# Fitting a nanobody to a helical face of PTS enzyme IIA

How can a binder cover exposed hydrophobic side chains while satisfying the polar groups between them? That is the problem posed by this largely helical site on the putative cellobiose-specific PTS enzyme IIA of Streptococcus, where phenylalanine, methionine and isoleucine lie among serines and lysines.

Target sequence: MNDIQMASFKIISAVGTAKSYYIEAIRFSENGEFEKAQENMEKGKESYKEGHEVHFKLIQEEAGGGNQDVTVLLVHAEDQLMSTETIQLLAEKMINANKRLYKLENK

Starting nanobody (VHH): QLQLVESGGGLVQAGGSMRLSCAASGSIADDTVGWHRQAPGKQRELVAAILKDITGYDDSVKGRFTISRDNTKNTVYLQMNSLKVEDTAVYYCARTITIVFEFVYWGQGTQVTVSS

This is the structural model for those sequences.
């Protein structure tokens, strides 16, 4: 990675895509479509991993003695990584809650 | 729902130029918009992105491609110069939010074919 702005854009794009998948997974679970919910969770995790890998390369470059300038865009990429990781966790919990509600509603 | 429509693709000889357009059905002034491409048998990759006046380019296109936007037309452009056969791909524009509440939106793609 040799452009901090492009790395930041790559992170934002990958984790934003992941966030969209996680939100769709919740929506599928609200409709009782739990297989589609799981599929979207897996796609989201794959996209999140791509963003995390770009971020990890920036960490490796800094550890190797490279100098990394902190930009506002990089800070935004960092907040999107954390936000999306949190959304992943909450989406899993909401899907589980919706499974329990579905069973109760269909007794 | 925001819609994105790509246009401007087609066949071009190596060394030639082409401009792609990504027209949005609503305002994208505060959004990150990126151009991605997917060549046959390869994964989709981000080639250029813009947020306000901040731009970023993949190394494979730096110096040859220029991303820009016209907020009055809700349109983002990708000017592609000095095209190479390796630039052959389906090009997609995508809106990637800077604000937590909106989905990433993808266009349908436009084919760019660079012949030798």
């Amino acid at each position: 990675m040799n452009d901090i702005q492009m790395a930041s854009f790559k992170i934002i794009s990958a984790v934003g895509t992941a966030k969209s998948y996680y939100i769709e997974a919740i929506r599928f679970s609200e409709n009782g479509e739990f297989e589609k919910a799981q599929e979207n969770m897996e796609k989201g995790k794959e996209s999140y991993k791509e963003g995390h890998e770009v971020h990890f390369k920036l960490i490796q470059e800094e550890a190797g003695g490279g100098n990394q300038d902190v930009t506002v865009l990089l800070v935004h990429a960092e907040d999107q990584l954390m936000s999306t990781e949190t959304i992943q966790l909450l989406a899993e919990k909401m899907i589980n809650a919706n499974k329990r509600l579905y069973k109760l509603e269909n007794k | 729902q925001l819609q994105l429509v790509e246009s401007g693709g087609g066949l071009v000889q190596a060394g030639g130029s082409m401009r792609l357009s990504c027209a949005a059905s609503g305002s994208i002034a505060d959004d990150t918009v990126g151009w991605h491409r997917q060549a046959p048998g390869k994964q989709r990759e981000l080639v250029a992105a813009i947020l306000k006046d901040i731009t970023g380019y993949d190394d494979s296109v730096k110096g040859r491609f220029t991303i820009s936007r016209d907020n009055t037309k809700n349109t983002v452009y990708l000017q592609m110069n000095s095209l190479k056969v390796e630039d052959t791909a389906v090009y997609y524009c995508a809106r990637t939010i800077t604000i937590v509440f909106e989905f990433v939106y993808w266009g349908q793609g436009t084919q760019v074919t660079v012949s030798s």

Numbering is sequential along each chain, with no antibody scheme. All structures and binding effects here are computed estimates that experiments would have to confirm.

At the start, binder Thr32, Leu46, Ala49, Leu51 and Ile54 surround target Phe9, and binder Asp58 forms a salt bridge with target Lys10. Each design edits the baseline, meaning the best binder so far, and is ranked against it.

## Design 1: I50V/T96S

Claim: the I50V/T96S variant is a better binder than the baseline. Agree or disagree?

Prediction: Disagree; it is about equal. Binder position 50 in CDR2 only grazes target Phe9, and position 96 in CDR3 only grazes target Ile12, before and after. Trimming a carbon from each apparently costs little. The baseline stays.

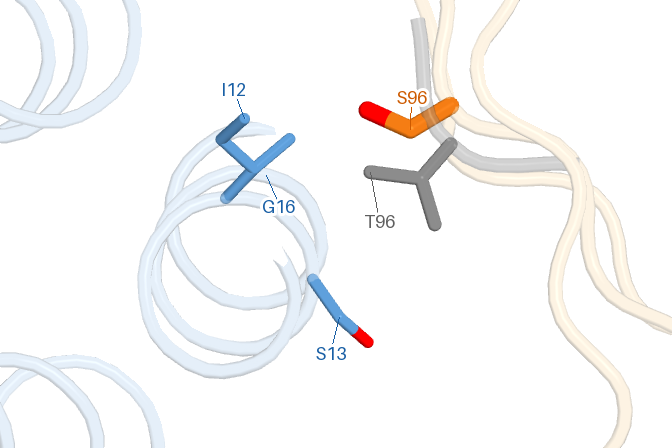
T96S near target Ile12, Ser13 and Gly16, with the old side chain gray, the new one orange and target residues blue. Here and below, any dashes link polar atoms that lie close in one sampled model; the discussion ignores those that don't recur across predictions.

## Design 2: T32I/T96E

Does the T32I/T96E variant retain, exceed or fall short of the baseline's binding?

Prediction: It exceeds it. In CDR1, Ile32 keeps threonine's contact with target Phe9 and also reaches Ile12. Binder Glu96 lies against target Ser13 and hydrogen-bonds to it. Nearby, binder Ile97 gains contact with target Gly16 and Lys19, while binder Val104 leaves target Thr17.

Wider hydrophobic coverage and a partner for the serine hydroxyl could both help. Both edits carry forward.

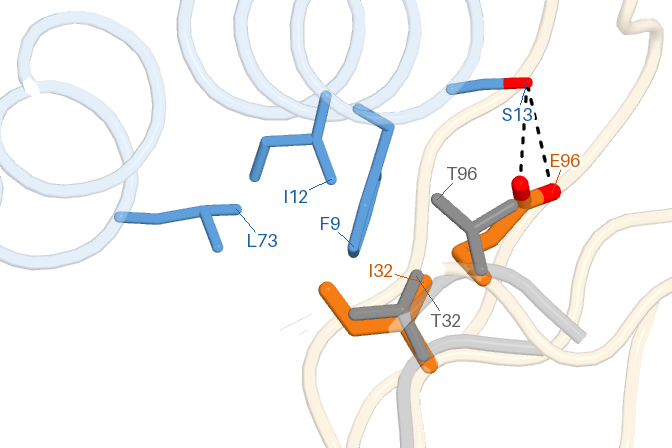
T32I/T96E with target Phe9, Ile12, Ser13 and Leu73.

## Design 3: G56S/Y57T

Is this binder improved by G56S/Y57T?

Prediction: It appears not; binding hardly changes. In CDR2, Ser56 rests against target Met6 and Phe9, which glycine only skims. Binder Thr57 stays at the fringe of target Met6, much like tyrosine. The added contact brings no evident benefit, and neither edit is kept.

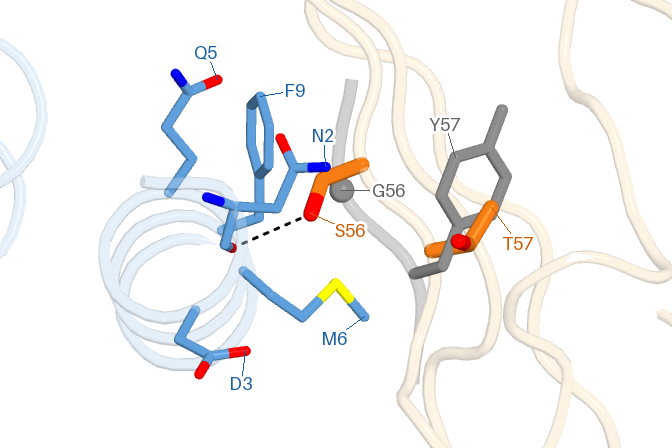
G56S/Y57T with target Asp3, Met6 and Phe9.

## Design 4: A49I/G56H

Claim: A49I/G56H makes a better binder than the baseline. Do you agree?

Prediction: Disagree; it binds far worse. In the baseline, CDR2 Ala49 sits against target Phe9, with binder Gly56 close by. The variant yields no reliable bound structure, so its contacts are unknown. Enlarging two small residues beside that ring may leave it too little room. Both edits are dropped.

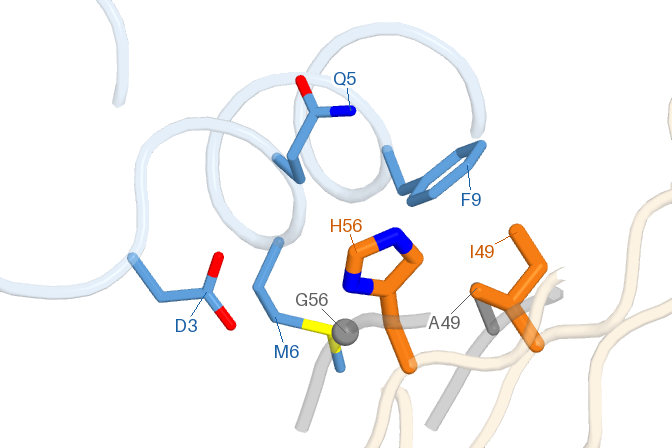
A49I/G56H with target Asp3, Gln5, Met6 and Phe9.

## Design 5: L51Y/G56S

Does L51Y/G56S match, surpass or trail the baseline?

Prediction: It trails by a wide margin. CDR2 Tyr51 contacts target Phe9, as leucine does. Binder Ser56 now meets target Gln5, Met6 and Phe9 and hydrogen-bonds to the Met6 backbone.

These contacts do not explain the loss. Since G56S is tolerated in design 3, suspicion falls on the larger, more polar tyrosine. The baseline stands.

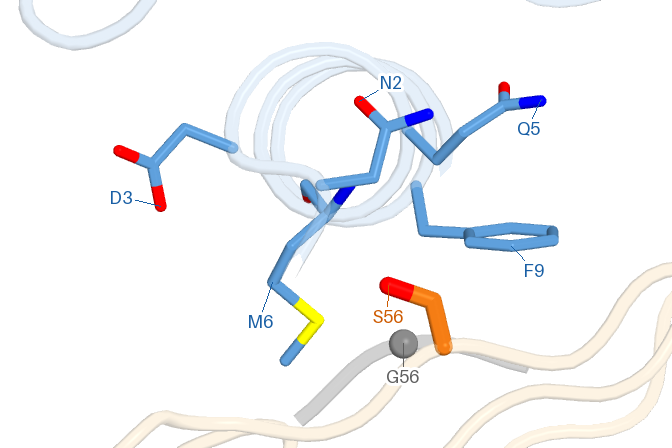
G56S with target Gln5, Met6 and Phe9.

## Design 6: I32W/V100N

Do the edits I32W/V100N improve this binder?

Prediction: It appears not; binding worsens sharply. Baseline Ile32 covers target Phe9 and Ile12, whereas CDR3 Val100 only brushes target Lys19. The variant cannot be placed on the target with confidence. An oversized tryptophan is a plausible cause, although asparagine may contribute. Neither edit is kept.

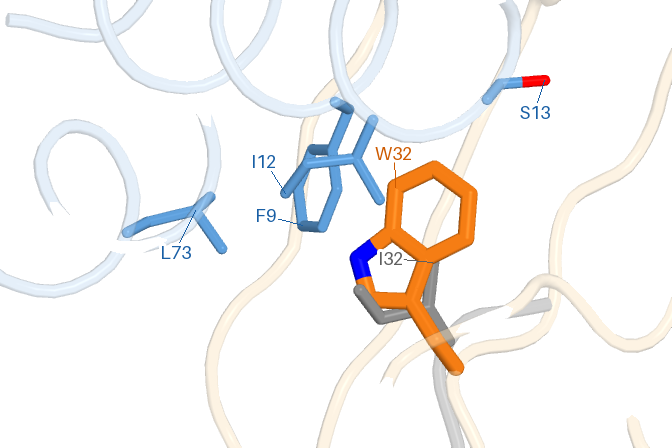
I32W with target Phe9, Ile12, Ser13 and Leu73.

## Design 7: I99S/F103P

Claim: the I99S/F103P variant outperforms the baseline. Agree or disagree?

Prediction: Agree, it binds better. CDR3 position 99 has no lasting target contact with either side chain. Binder Phe103 lies against target Ile23 and Arg27, while proline only grazes Ser20. Binder Asp59 also comes near the like-charged target Asp3.

The contacts do not account for the gain. Proline may restrain the loop, or serine may suit an exposed position. Both edits join the baseline.

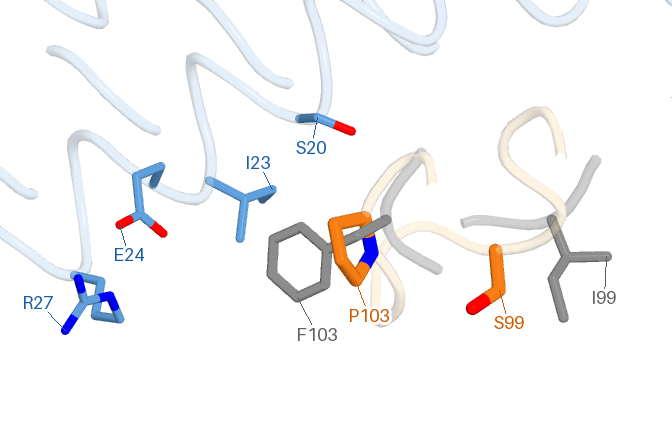
I99S/F103P with target Ser20, Ile23, Glu24 and Arg27.

## Design 8: I50L/Y57F

Does the I50L/Y57F variant retain, exceed or fall short of baseline binding?

Prediction: It retains it. Like the residues they replace, binder Leu50 and Phe57 make only glancing contact with target Phe9 and Met6, respectively. Conservative edits at these marginal CDR2 positions seem to matter little, and the baseline is unchanged.

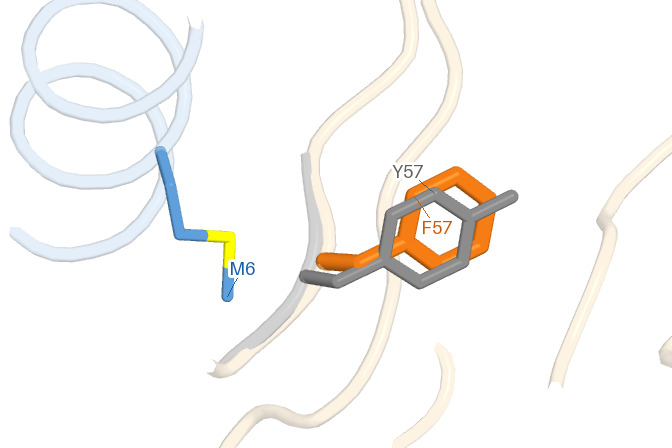
Y57F with target Met6.

## Design 9: Y57S/E96S

Is the nanobody improved by Y57S/E96S?

Prediction: It appears not; binding weakens. Binder position 57 still only skims target Met6, but Ser96 loses glutamate's hydrogen bond to target Ser13. Hydrogen bonds from framework His36 to target Ser13 and framework Gln43 to target Glu46 also vanish. Serine is probably too short to stand in for Glu96. Both edits are discarded.

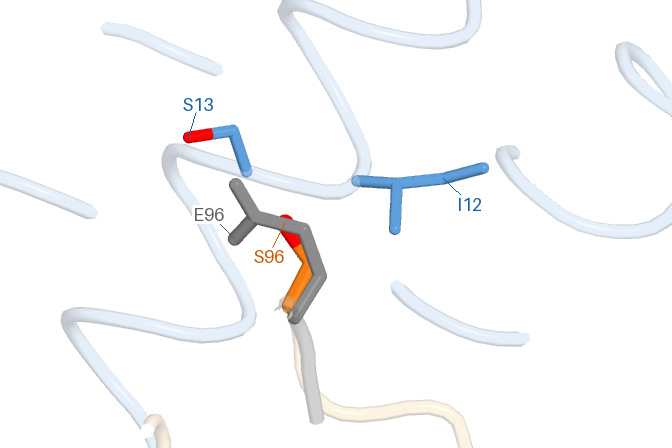
E96S with target Ile12 and Ser13.

## Design 10: I32L/A49V

Claim: I32L/A49V gives a better binder than the baseline. Would you agree?

Prediction: Disagree; it binds much worse. Binder Ile32 and Ala49 both press against target Phe9 in the baseline, and the variant has no dependable binding arrangement. Both edits preserve hydrophobic character, which suggests that size and branching matter here, though either edit could be responsible. The baseline stays.

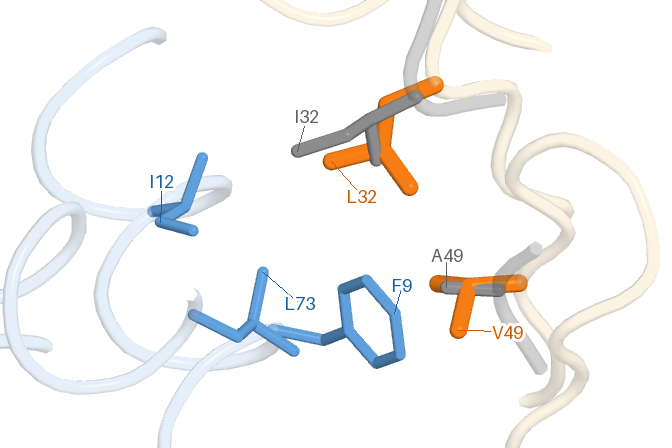
I32L/A49V with target Phe9, Ile12 and Leu73.

## Design 11: T55W/G56Q

With T55W/G56Q, does binding hold, rise or fall relative to the baseline?

Prediction: It falls steeply. CDR2 Trp55 remains, like threonine, at the edge of target Phe9. Binder Gln56 spreads across target Asn2, Gln5, Met6 and Phe9, and binder Gln43 loses its bond to target Glu46. The extra contact may reflect crowding where glycine allows a close approach. Neither edit carries forward.

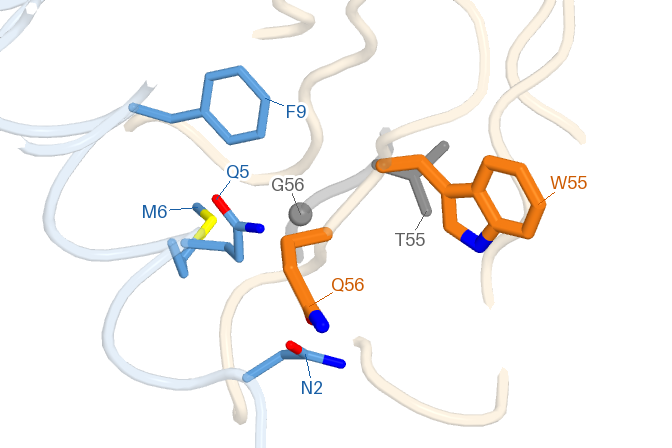
T55W/G56Q with target Asn2, Gln5, Met6 and Phe9.

## Design 12: Y57W/V100Y

Does Y57W/V100Y make this a better binder?

Prediction: It appears not; binding is much the same. Binder Trp57 reaches target Asn2, adding contact and a backbone hydrogen bond. Binder Tyr100 trades valine's firm contact with target Lys19 for light touches on Lys19, Ile23 and Ser83, and binder Gln43 releases target Glu46. Gains and losses may cancel. The baseline remains.

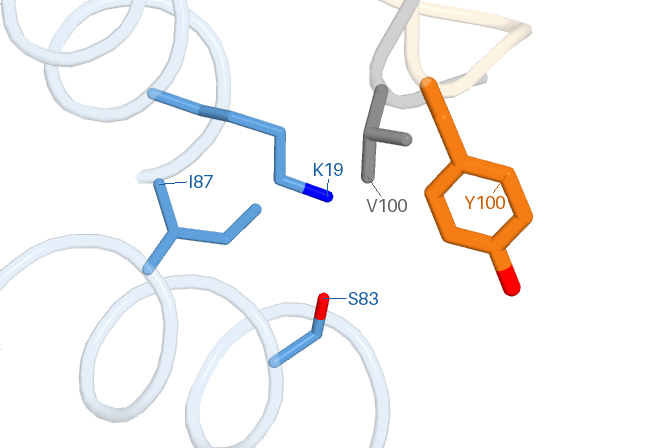
V100Y with target Lys19, Ser83 and Ile87.

## Design 13: E96V/F101G

Claim: the E96V/F101G variant binds better than the baseline. Agree or disagree?

Prediction: Disagree; it binds worse. Binder Val96 contacts target Ile12 and Ser13, but its side chain cannot hydrogen-bond. CDR3 Gly101 grazes target Ile23, where phenylalanine has no stable contact, and binder Gln43 again loses target Glu46.

As in design 9, losing the glutamate probably hurts, although glycine could also loosen the loop. Both edits are dropped.

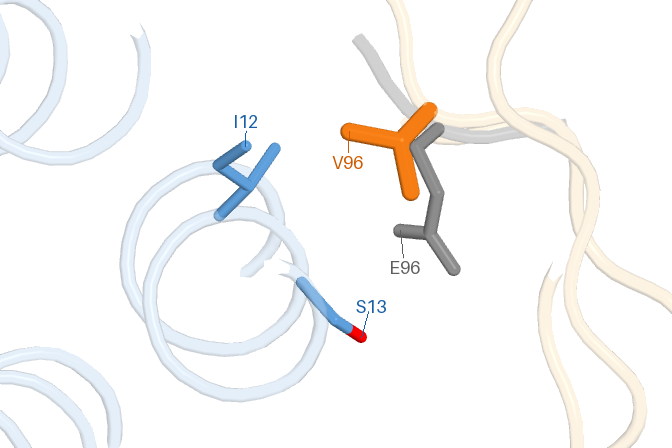
E96V with target Ile12 and Ser13.

## Design 14: G56W/V100W

Does G56W/V100W equal, exceed or fall short of the baseline?

Prediction: It falls far short. Binder Trp56 lies across target Met6, Phe9 and Lys10, while position 100 leaves target Lys19 and skims Asp79 and Gln80. The nanobody shifts, with framework Leu46 giving up target Met6 and Phe9 and meeting Ser13. Bulk at position 56 may push the binder out of register. The baseline is kept.

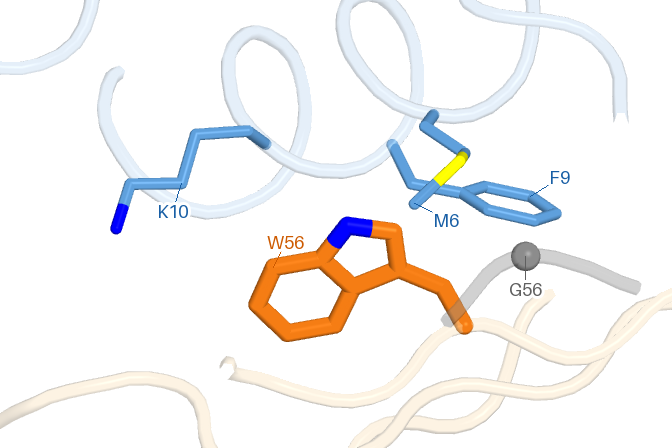
G56W with target Met6, Phe9 and Lys10.

## Design 15: Y57V/P103N

Is this binder improved by Y57V/P103N?

Prediction: It appears not; the two rank about equally. Binder Val57 stays marginal to target Met6, and binder Asn103 brushes target Ser20, as proline does, plus Arg27. Binder His36 loses its bond to target Ser13, and binder Val104 its contact with target Gly16, at no evident cost. Proline's rigidity therefore seems dispensable. Neither edit is adopted.

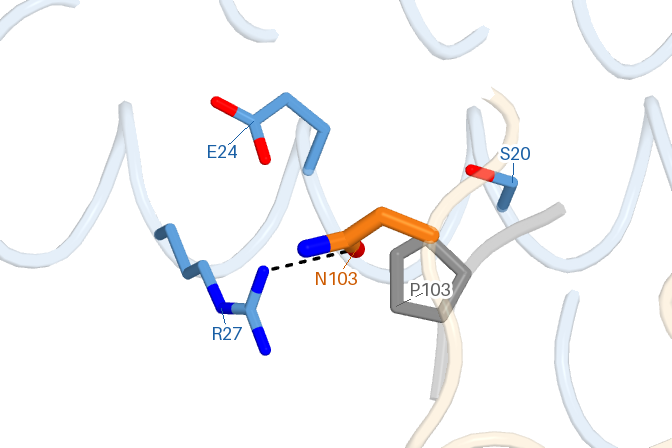
P103N with target Ser20, Glu24 and Arg27.

## Design 16: Y57T/I97Q

Claim: Y57T/I97Q yields a better binder than the baseline. Do you agree?

Prediction: Agree, it binds better. CDR3 Gln97 keeps isoleucine's contacts with target Gly16 and Lys19, and binder position 57 still only grazes target Met6. Binder Asp59 no longer sits near target Asp3, possibly easing repulsion.

An amide may suit the lysine's polar surroundings, and Y57T brings no gain in design 3, but neither edit is tested alone. Both are kept.

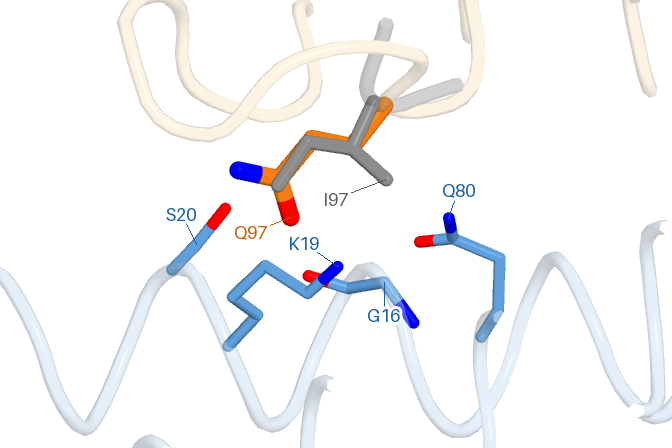
I97Q with target Gly16, Lys19, Ser20 and Gln80.

## What this target wants from a binder

Design 16 ranks best overall. It carries T32I/Y57T/T96E/I97Q/I99S/F103P and is predicted to bind far better than the start, with a confidently modelled interface.

Final nanobody: QLQLVESGGGLVQAGGSMRLSCAASGSIADDIVGWHRQAPGKQRELVAAILKDITGTDDSVKGRFTISRDNTKNTVYLQMNSLKVEDTAVYYCAREQTSVFEPVYWGQGTQVTVSS

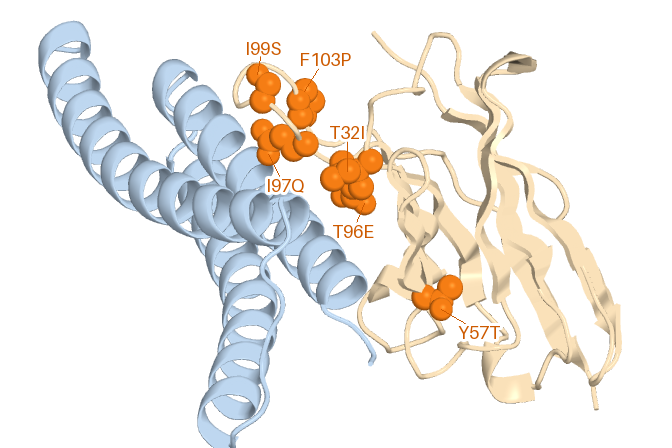
The final complex, with the target pale blue, the binder pale orange and side chains that differ from the start as orange spheres.

The predictions favor a closely fitted hydrophobic cradle for target Phe9, built from binder Ile32, Leu46, Ala49, Leu51 and Ile54.

Around it they favor polar partners, especially binder Glu96 for target Ser13 and probably binder Gln97 beside target Lys19. The best model also pairs binder Asp58, Asp59 and Gln43 with target Lys10, Asn2 and Glu46, respectively, and binder Val104 makes a backbone hydrogen bond to target Ser20. Binder position 50 tolerates conservative edits, and position 57 accepts varied side chains.

The predictions argue against replacing binder Glu96 and, above all, against crowding target Phe9. Although edits come in pairs, every design that enlarges binder Ile32, Ala49 or Leu51, or puts anything bigger than serine at position 56, is computed to bind far worse.